The target was a DUF3081 domain-containing protein from Neptuniibacter.

Target sequence: MYSEKELKVDLVKTLSVFNTVLDHGEKLSDGHYLYSGIQAKHDQDGYTLTLLDSQVTLNLFFHNKYQAQFERRSHFDEFLHKIERIYHKHH

Starting minibinder sequence: QHPIELGVEEGPQILVEYDPKKRKFEIVAFAREEDFESVAKFFNLNVEEVKTAEDVVRALRRKFKGIKVTSRRSGGLYRFKMEIPEEEYLQ

A model of the two together, with the target as the first chain:
């Protein structure tokens, strides 16, 4: 389990990308949005915002908290690179 | 276009970005219904008048001249998107 300091997730950038996926993404049959290899979803009451790909799930909570699920650090690094790419494409 | 703040401990997540080409603040607020009062407080709106998403939008339009604002709902999650002229936001 990696600490939040070790993962160094930029929550502002990440939330911005969540918004971008909702704006530019394709709405899938399950209600998720997909854009540039990243899916976005949220729980029914809107408390948890989620970004994911085939290997990584990143949950955003209130209070500037997050939880990342992945098997290998390289998978998470690749995921963050996708996040960075989307962010910079739209900024 | 860079995020200026990510505000919230217990409430909506709000992205504020400045667009120097348009001279506008581009703002997105992710909120649940119980967060509408906190959204109103963030924008210094009359908190007693915001019970629905429509109320929030109306209050924003009354306060900020030249604002463009919309709301979208998915389940319990609301997304308020707005563009506020620089001079209106900073006064």
């Amino acid at each position: 389990m990696y600490s939040e300091k070790e993962l160094k997730v930029d929550l502002v950038k990440t939330l911005s990308v969540f918004n971008t996926v909702l704006d530019h993404g394709e709405k899938l049959s399950d209600g998720h949005y997909l854009y540039s290899g990243i899916q976005a979803k949220h729980d029914q009451d809107g408390y948890t915002l989620t970004l994911l790909d085939s290997q990584v799930t990143l949950n955003l909570f209130f209070h500037n908290k997050y939880q990342a699920q992945f098997e290998r650090r390289s998978h998470f690094d690749e995921f963050l690179h996708k996040i960075e790419r989307i962010y910079h494409k739209h900024h | 276009q860079h995020p200026i703040e990510l505000g919230v401990e217990e409430g909506p997540q709000i992205l504020v970005e400045y667009d120097p080409k348009k001279r506008k603040f581009e703002i997105v607020a992710f909120a649940r219904e119980e967060d509408f009062e906190s959204v109103a407080k963030f924008f210094n709106l009359n908190v007693e008048e915001v019970k629905t998403a429509e109320d929030v939008v109306r209050a924003l339009r009354r306060k900020f001249k030249g604002i463009k604002v919309t709301s979208r709902r998915s389940g319990g999650l609301y997304r308020f998107k707005m563009e506020i002229p620089e001079e209106e936001y900073l006064q």

Nothing here was measured: every structure and every effect on binding is a computed prediction.

The predicted effect of K41R and V56L on binding, judged against the starting design, was neutral. These positions, in the binder's second and third helices, made no lasting contact with the target before or after, and both changes preserved the character of the side chain. The starting design remained the baseline.

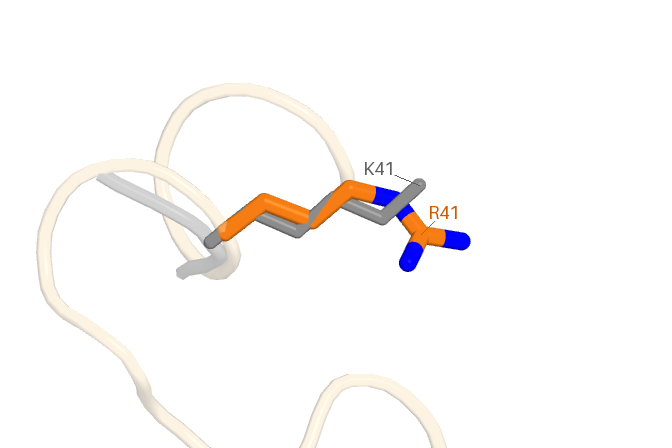
Close-up of K41R, with no target residue near enough to draw; close-ups show the old side chain in gray, the new one in orange and target residues in blue. Each close-up shows one of several predicted models, with close polar atoms joined by dashes; the discussion ignores those that don't recur across predictions.

The variant with E9N and L15Y was predicted to be strongly destabilizing for binding. Binder E9, in the first helix, had made a backbone hydrogen bond with target H63, and binder L15, on the first strand, had rested against target V12, L15 and S16. The variant could not be placed reliably on the target, so its contacts were unknown. A large ring with a hydroxyl may have suited that mostly nonpolar patch poorly, though E9N could also have been responsible.

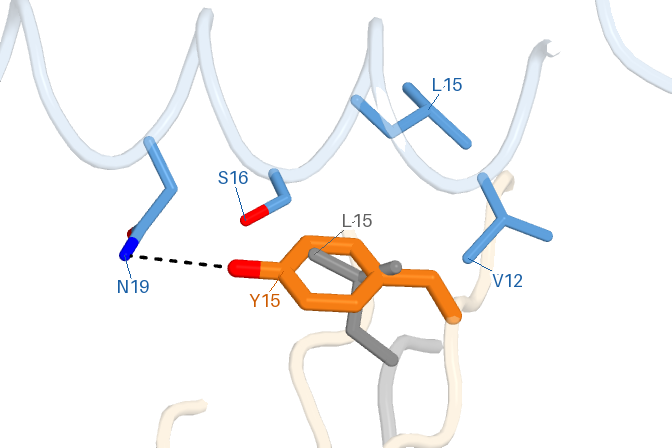
L15Y beside target V12, L15, S16 and N19.

P12V, Q13R, R73Q and G76K, applied together, yielded a binder predicted to be tighter, which became the baseline. On the first strand, Q13 had lain against target L15 and F62 and hydrogen-bonded to the backbone of target F61. R13 kept the nonpolar contacts, added target L49, and bonded to the backbone of target Y47 and L60. Arginine suits such a site because its long stem can lie among hydrophobic groups while its tip donates hydrogen bonds to carbonyls.

In a binder loop, G76 had offered only a backbone hydrogen bond to target Q44, whereas K76 formed a salt bridge with target D45. Binder V12 just grazed target F62, and position 73 stayed out of contact. The binder also settled differently, losing the bond from its E9 to target H63. R13 and K76 were the likeliest sources of the gain, but neither was tested alone.

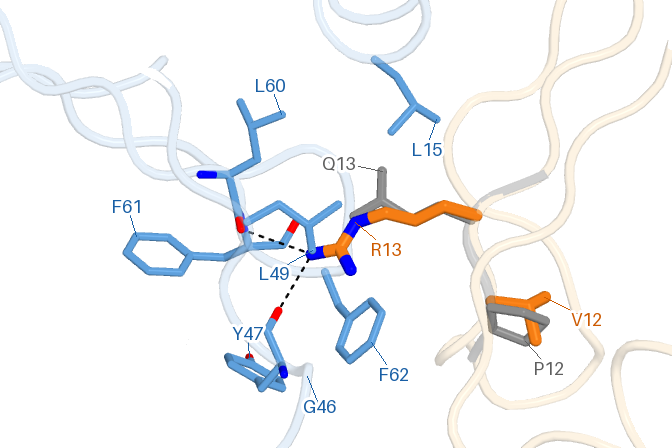
Q13R and P12V with target L15, G46, Y47, L49, L60, F61 and F62.

Introducing I4T, E10S and K65P increased the predicted affinity, and all three were carried forward. In the binder's opening loop, T4 sat more closely against target V12 than isoleucine had. S10, in the first helix, gave up the glutamate's hydrogen bond to target H63 and only brushed that residue, while loop position 65 was away from the target. These contacts did not readily explain the gain.

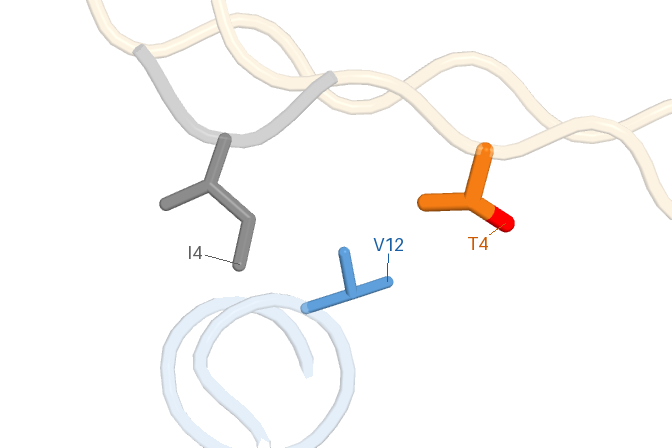
I4T beside target V12, with the old binder laid onto the new pose.

For L6E, R13L, L15M and R79K, the computed effect on binding was a large reduction. Binder L6 had covered target L11 and V12, and the charged glutamate lost hold of both. L13 still met target L49 and F62, but its hydrocarbon side chain could not replace arginine's hydrogen bonds to the target backbone. On the fourth strand, K79 retained the links to target D23 and the N19 side chain, but lost target L22 and the N19 backbone. M15 kept the leucine's contacts, so the damage probably came from the other positions.

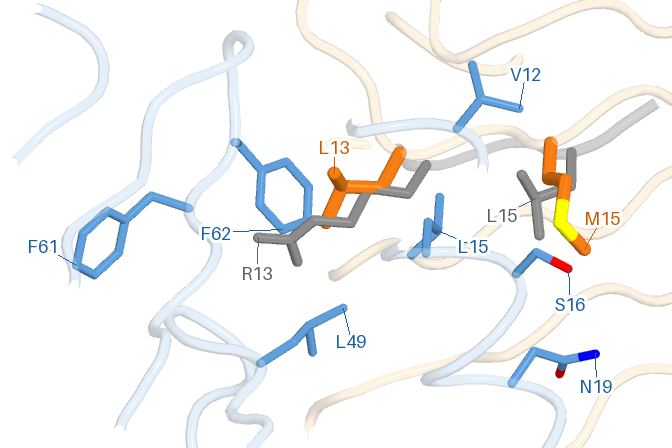
R13L and L15M with target V12, L15, S16, N19, L49, F61 and F62.

The pair R58E and R61K was modelled as destabilizing for binding. Both lay in the binder's third helix, and neither old nor new residues engaged the target, so contacts offered no explanation. The charge reversal at 58 might have acted through the binder's fold or overall charge.

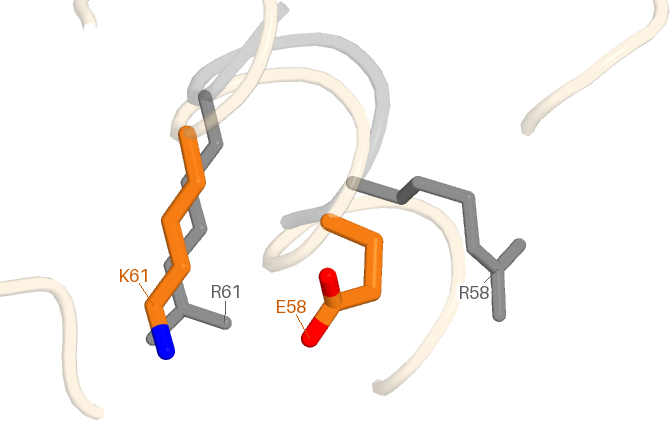
R58E and R61K, with no target residue close enough to draw.

H2E, R32N and K81E gave a binder predicted to be much looser, with no dependable placement on the target. Binder H2 had only skimmed target Y87 and H91, but R32, on the second strand, had lain along target D45 and G46, and K81, on the fourth, had formed a salt bridge with target D23. Every change made the binder more negative, and two removed positive charges near target aspartates, a plausible cause of the loss.

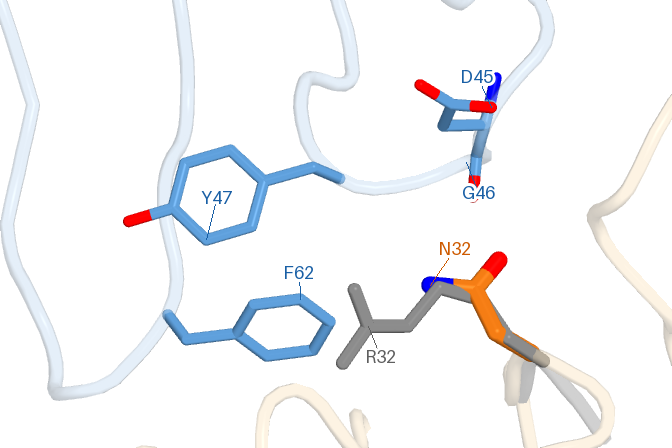
R32N with target D45, G46, Y47 and F62, the variant laid onto the earlier design's pose.

Introducing T4M, R13Q and K76A sharply decreased the predicted affinity. Back as glutamine, binder position 13 held only the hydrogen bond to the backbone of target F61 and lost its nonpolar contacts. A76 still touched target D45 but had no charge to pair with it, and the backbone bond to target Q44 disappeared. M4 drew away from target V12. The result supported the value of R13 and K76 without separating them.

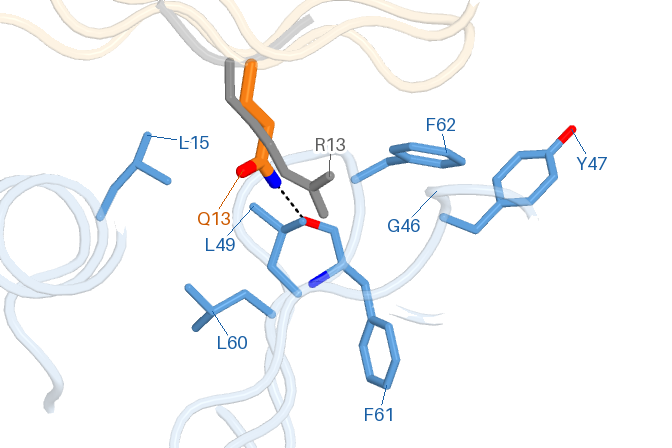
R13Q with target L15, G46, Y47, L49, L60, F61 and F62.

Against the baseline, the predicted effect of T4N, R13L, R32K and S74A was a steep drop in binding. Leucine at 13 again kept some nonpolar contact, here with target L15 and F62, and gave up the bonds to the target backbone. On the third strand, A74 lacked the hydroxyl with which serine had bonded to target H42. New hydrogen bonds from binder N4 to target Y87, and from binder K32 to target Y47 and the D45 backbone, apparently did not compensate.

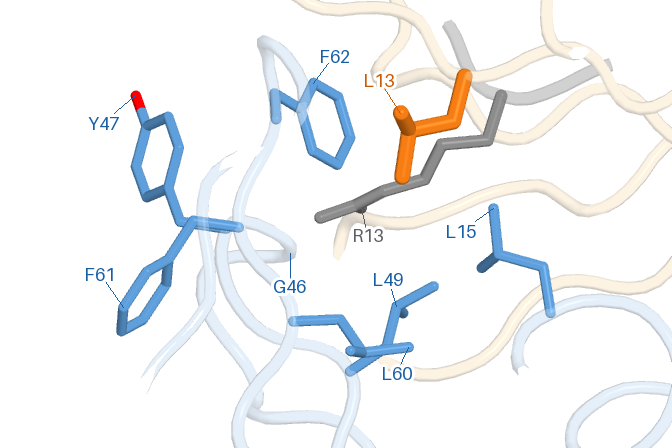
R13L with target L15, G46, Y47, L49, L60, F61 and F62.

The combination of F43L and V56L was predicted to stabilize binding and became the baseline. Neither position, in the second and third helices, touched the target. Elsewhere, binder F30 gained contact with target L22 and binder D35 with target F62, while R13 lost its bond to the backbone of target F61. Repacking within the binder may have adjusted its binding face. Since V56L had been neutral alongside K41R, F43L or the pairing seemed the likelier cause.

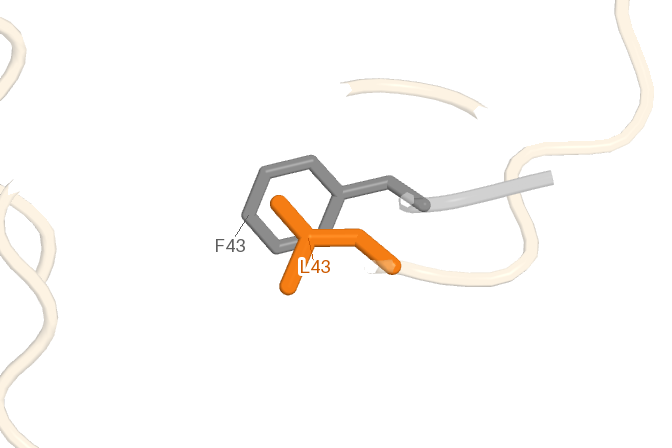
F43L, with no target residue close enough to draw.

Applying E5H, R32H, D35V and K81R yielded a far looser binder in the prediction. H32 still met target F62 but traded target G46 for Y47, and it lacked arginine's length and dependable charge. V35, in the second helix, lost the aspartate's contact with target F62. R81 preserved the salt bridge to target D23, and position 5 stayed clear of the target, which pointed tentatively to positions 32 and 35.

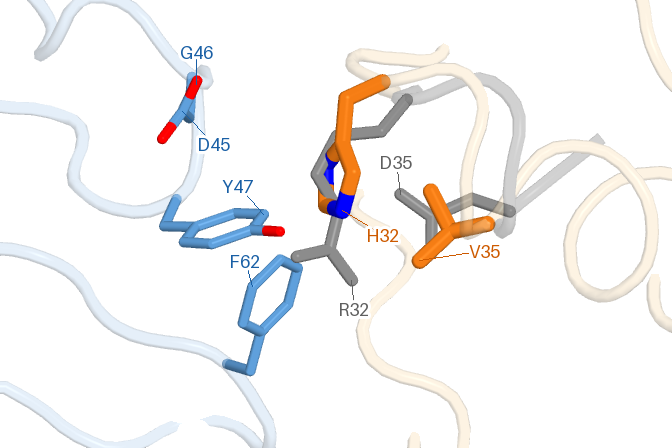
R32H and D35V with target D45, G46, Y47 and F62.

Introducing E5D, V8W, V28F and S74V greatly lowered the computed affinity. In the first helix, D5 gained a hydrogen bond to the backbone of target H63, and the bulky W8 met target Y47 and F62 instead of V12. F28 stayed against target N19, while V74 touched target H42 without serine's hydrogen bond. The binder moved, and its F30 lost target L15 and L22 while gaining L49. The larger rings may have pushed it out of a better fit.

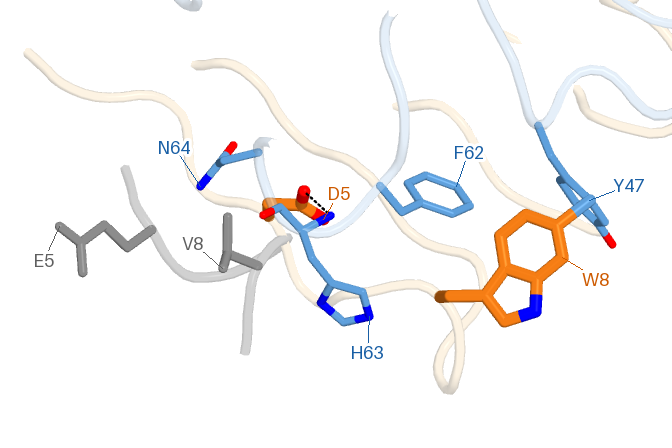
V8W and E5D with target Y47, F62, H63 and N64, the old binder laid onto the new pose.

The predicted effect of E9D and L15I was a reduction in binding. Binder position 9 remained marginal, near target H63 and N64, and I15 met target L15 and S16 just as leucine had. The contacts left the loss unexplained, although isoleucine's branching close to the backbone may have fitted less well.

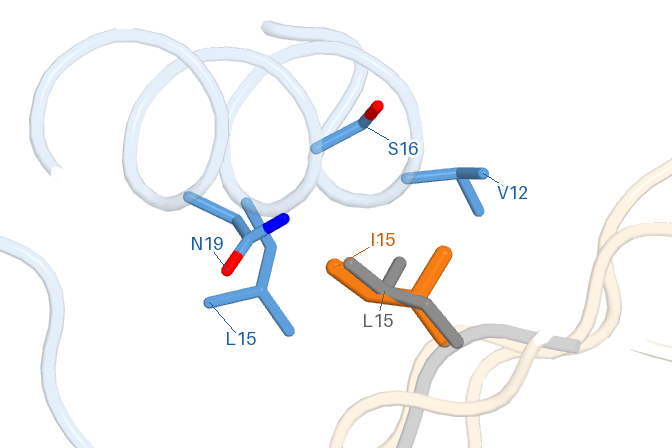
L15I beside target V12, L15, S16 and N19.

The variant carrying G11A, F30W, S74A and L77Y was computed to be highly destabilizing for binding. Binder F30, on the second strand, had rested on the target helix at L15, F18, N19 and L22. The larger W30 lay instead against target H42, G46 and L49, much of it formerly the territory of binder L77, and Y77 moved on toward target Y47 and F62. A74 lost the hydrogen bond to target H42, and A11 remained peripheral. With the binder displaced, R13 lost its bonds to the backbone of target G46 and L60, though it regained F61. Crowding by the two enlarged side chains was a likely explanation.

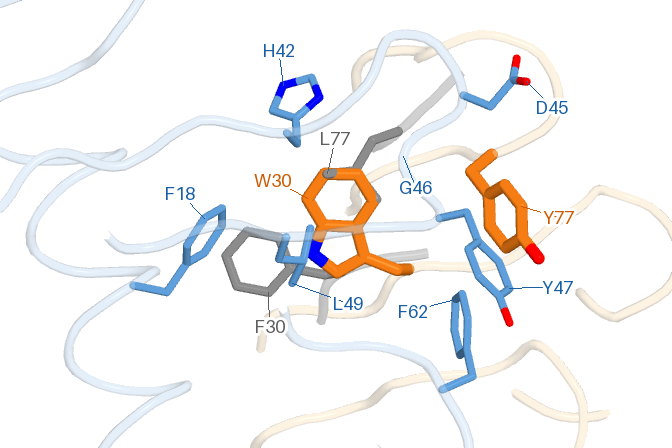
F30W and L77Y with target F18, H42, D45, G46, Y47, L49 and F62.

E5Q, I14M, L15F and K76R yielded a binder predicted to be about equivalent to the baseline, and were not kept. Binder F15 retained target L15 and S16 and reached N19, so a ring could fit here, and size alone seemed not to explain the earlier tyrosine result. R76 kept the backbone bond to target Q44 and the contact with D45, but not the salt bridge, which may therefore have been dispensable or offset by other gains. Q5 and M14 had little or no contact.

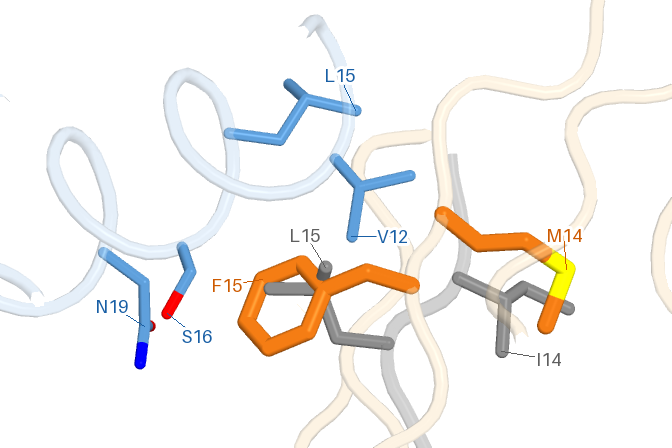
L15F and I14M with target V12, L15, S16 and N19.

Introducing I14F, E17D, R32K and S74D markedly decreased the predicted affinity. On the first strand, the shorter D17 lost the glutamate's hydrogen bond to target H91. K32 turned from target G46 and F62 to Y47. D74 still bonded to target H42 but brought a negative charge toward the loop carrying target D45, and F14 stayed at the margin. Lost reach and unfavorable charge may both have contributed.

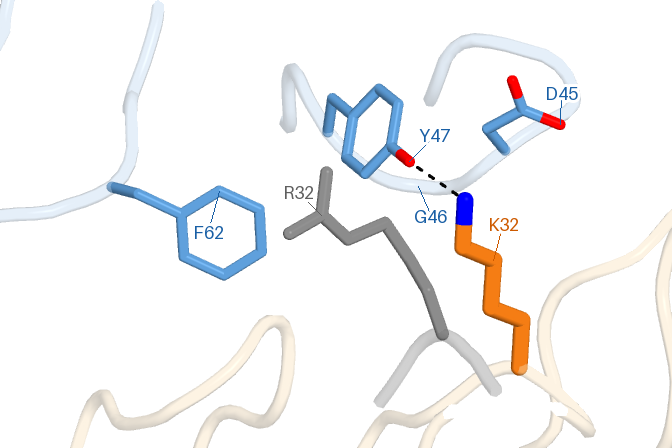
R32K with target D45, G46, Y47 and F62.

The predicted effect of F25Y, E48K and R61K was neutral, and the baseline stood. These binder positions, in the second strand, a loop and the third helix, were off the interface before and after. That R61K was tolerated here suggested R58E had been the costlier half of the earlier pair.

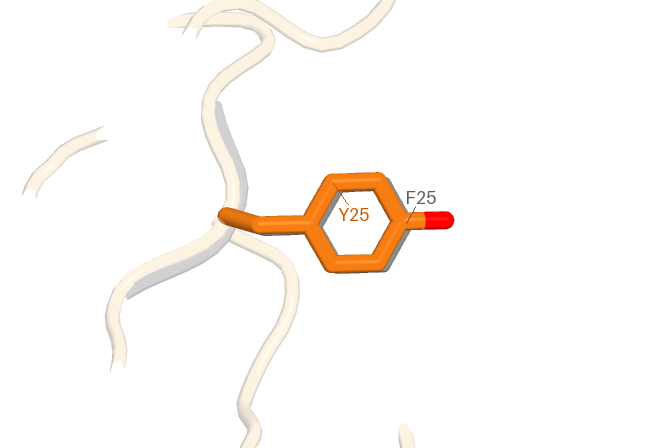
F25Y, with no target residue close enough to draw.

The set R13E, F30L and R32L was predicted to destabilize binding severely, and no trustworthy complex emerged. Glutamate at 13 could not donate the hydrogen bonds that arginine had made to the backbone of target G46, Y47 and L60. Leucine at 30 offered less surface for the target helix, and leucine at 32 removed the long, charged side chain beside target G46 and F62. Any of these could have caused the loss.

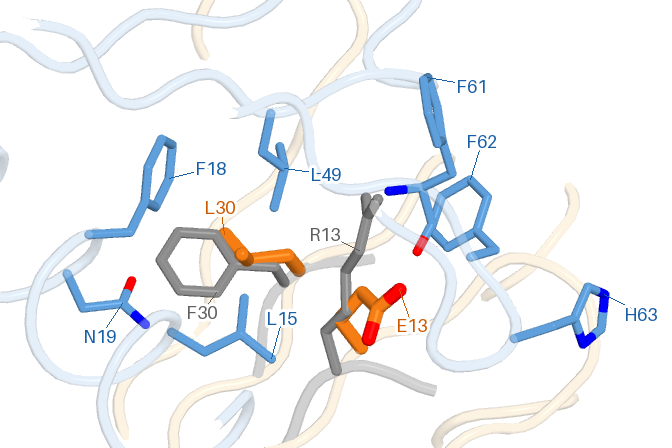
R13E and F30L with target L15, F18, N19, L49, F61, F62 and H63.

The best design carried I4T, E10S, P12V, Q13R, F43L, V56L, K65P, R73Q and G76K. It had a confidently modelled interface and was predicted to bind far better than the starting design.

Final sequence: QHPTELGVESGVRILVEYDPKKRKFEIVAFAREEDFESVAKFLNLNVEEVKTAEDLVRALRRKFPGIKVTSRQSGKLYRFKMEIPEEEYLQ

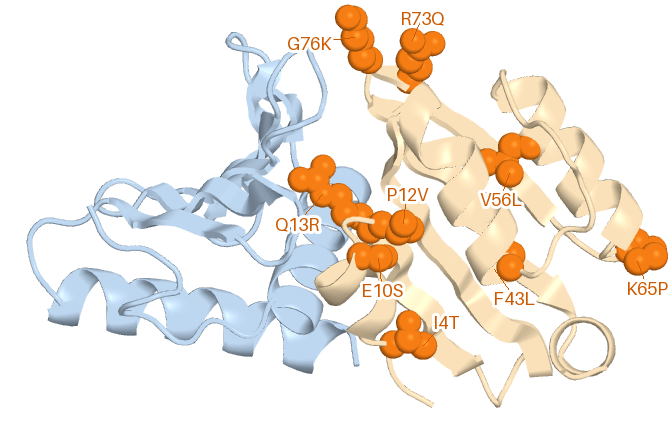
The final complex, with the target in pale blue, the binder in pale orange and side chains that differ from the start as orange spheres.

Although changes were always tested in groups, the predictions favored a consistent binding face. At binder position 13 they favored arginine, lying against target L15, L49 and F62 and bonding to the backbone of target G46, Y47 and L60. The target helix from V12 to L22 was best covered by nonpolar binder residues: valine at 8 and 28, leucine or possibly phenylalanine at 15, and phenylalanine at 30.

Around that center, the predictions favored positive binder side chains near the target's aspartates, with R32 and lysine or arginine at 76 by the D45 loop, and R79 and K81 by D23. Target H42 was best served by the small hydroxyl of binder S74 with L77 alongside, and target H91 by the reach of binder E17. Variants that replaced R13, R32 or S74, put acidic residues near the target's aspartates, or placed larger rings at 8, 28, 30 or 77 were all predicted to bind much more weakly, even when they formed new contacts.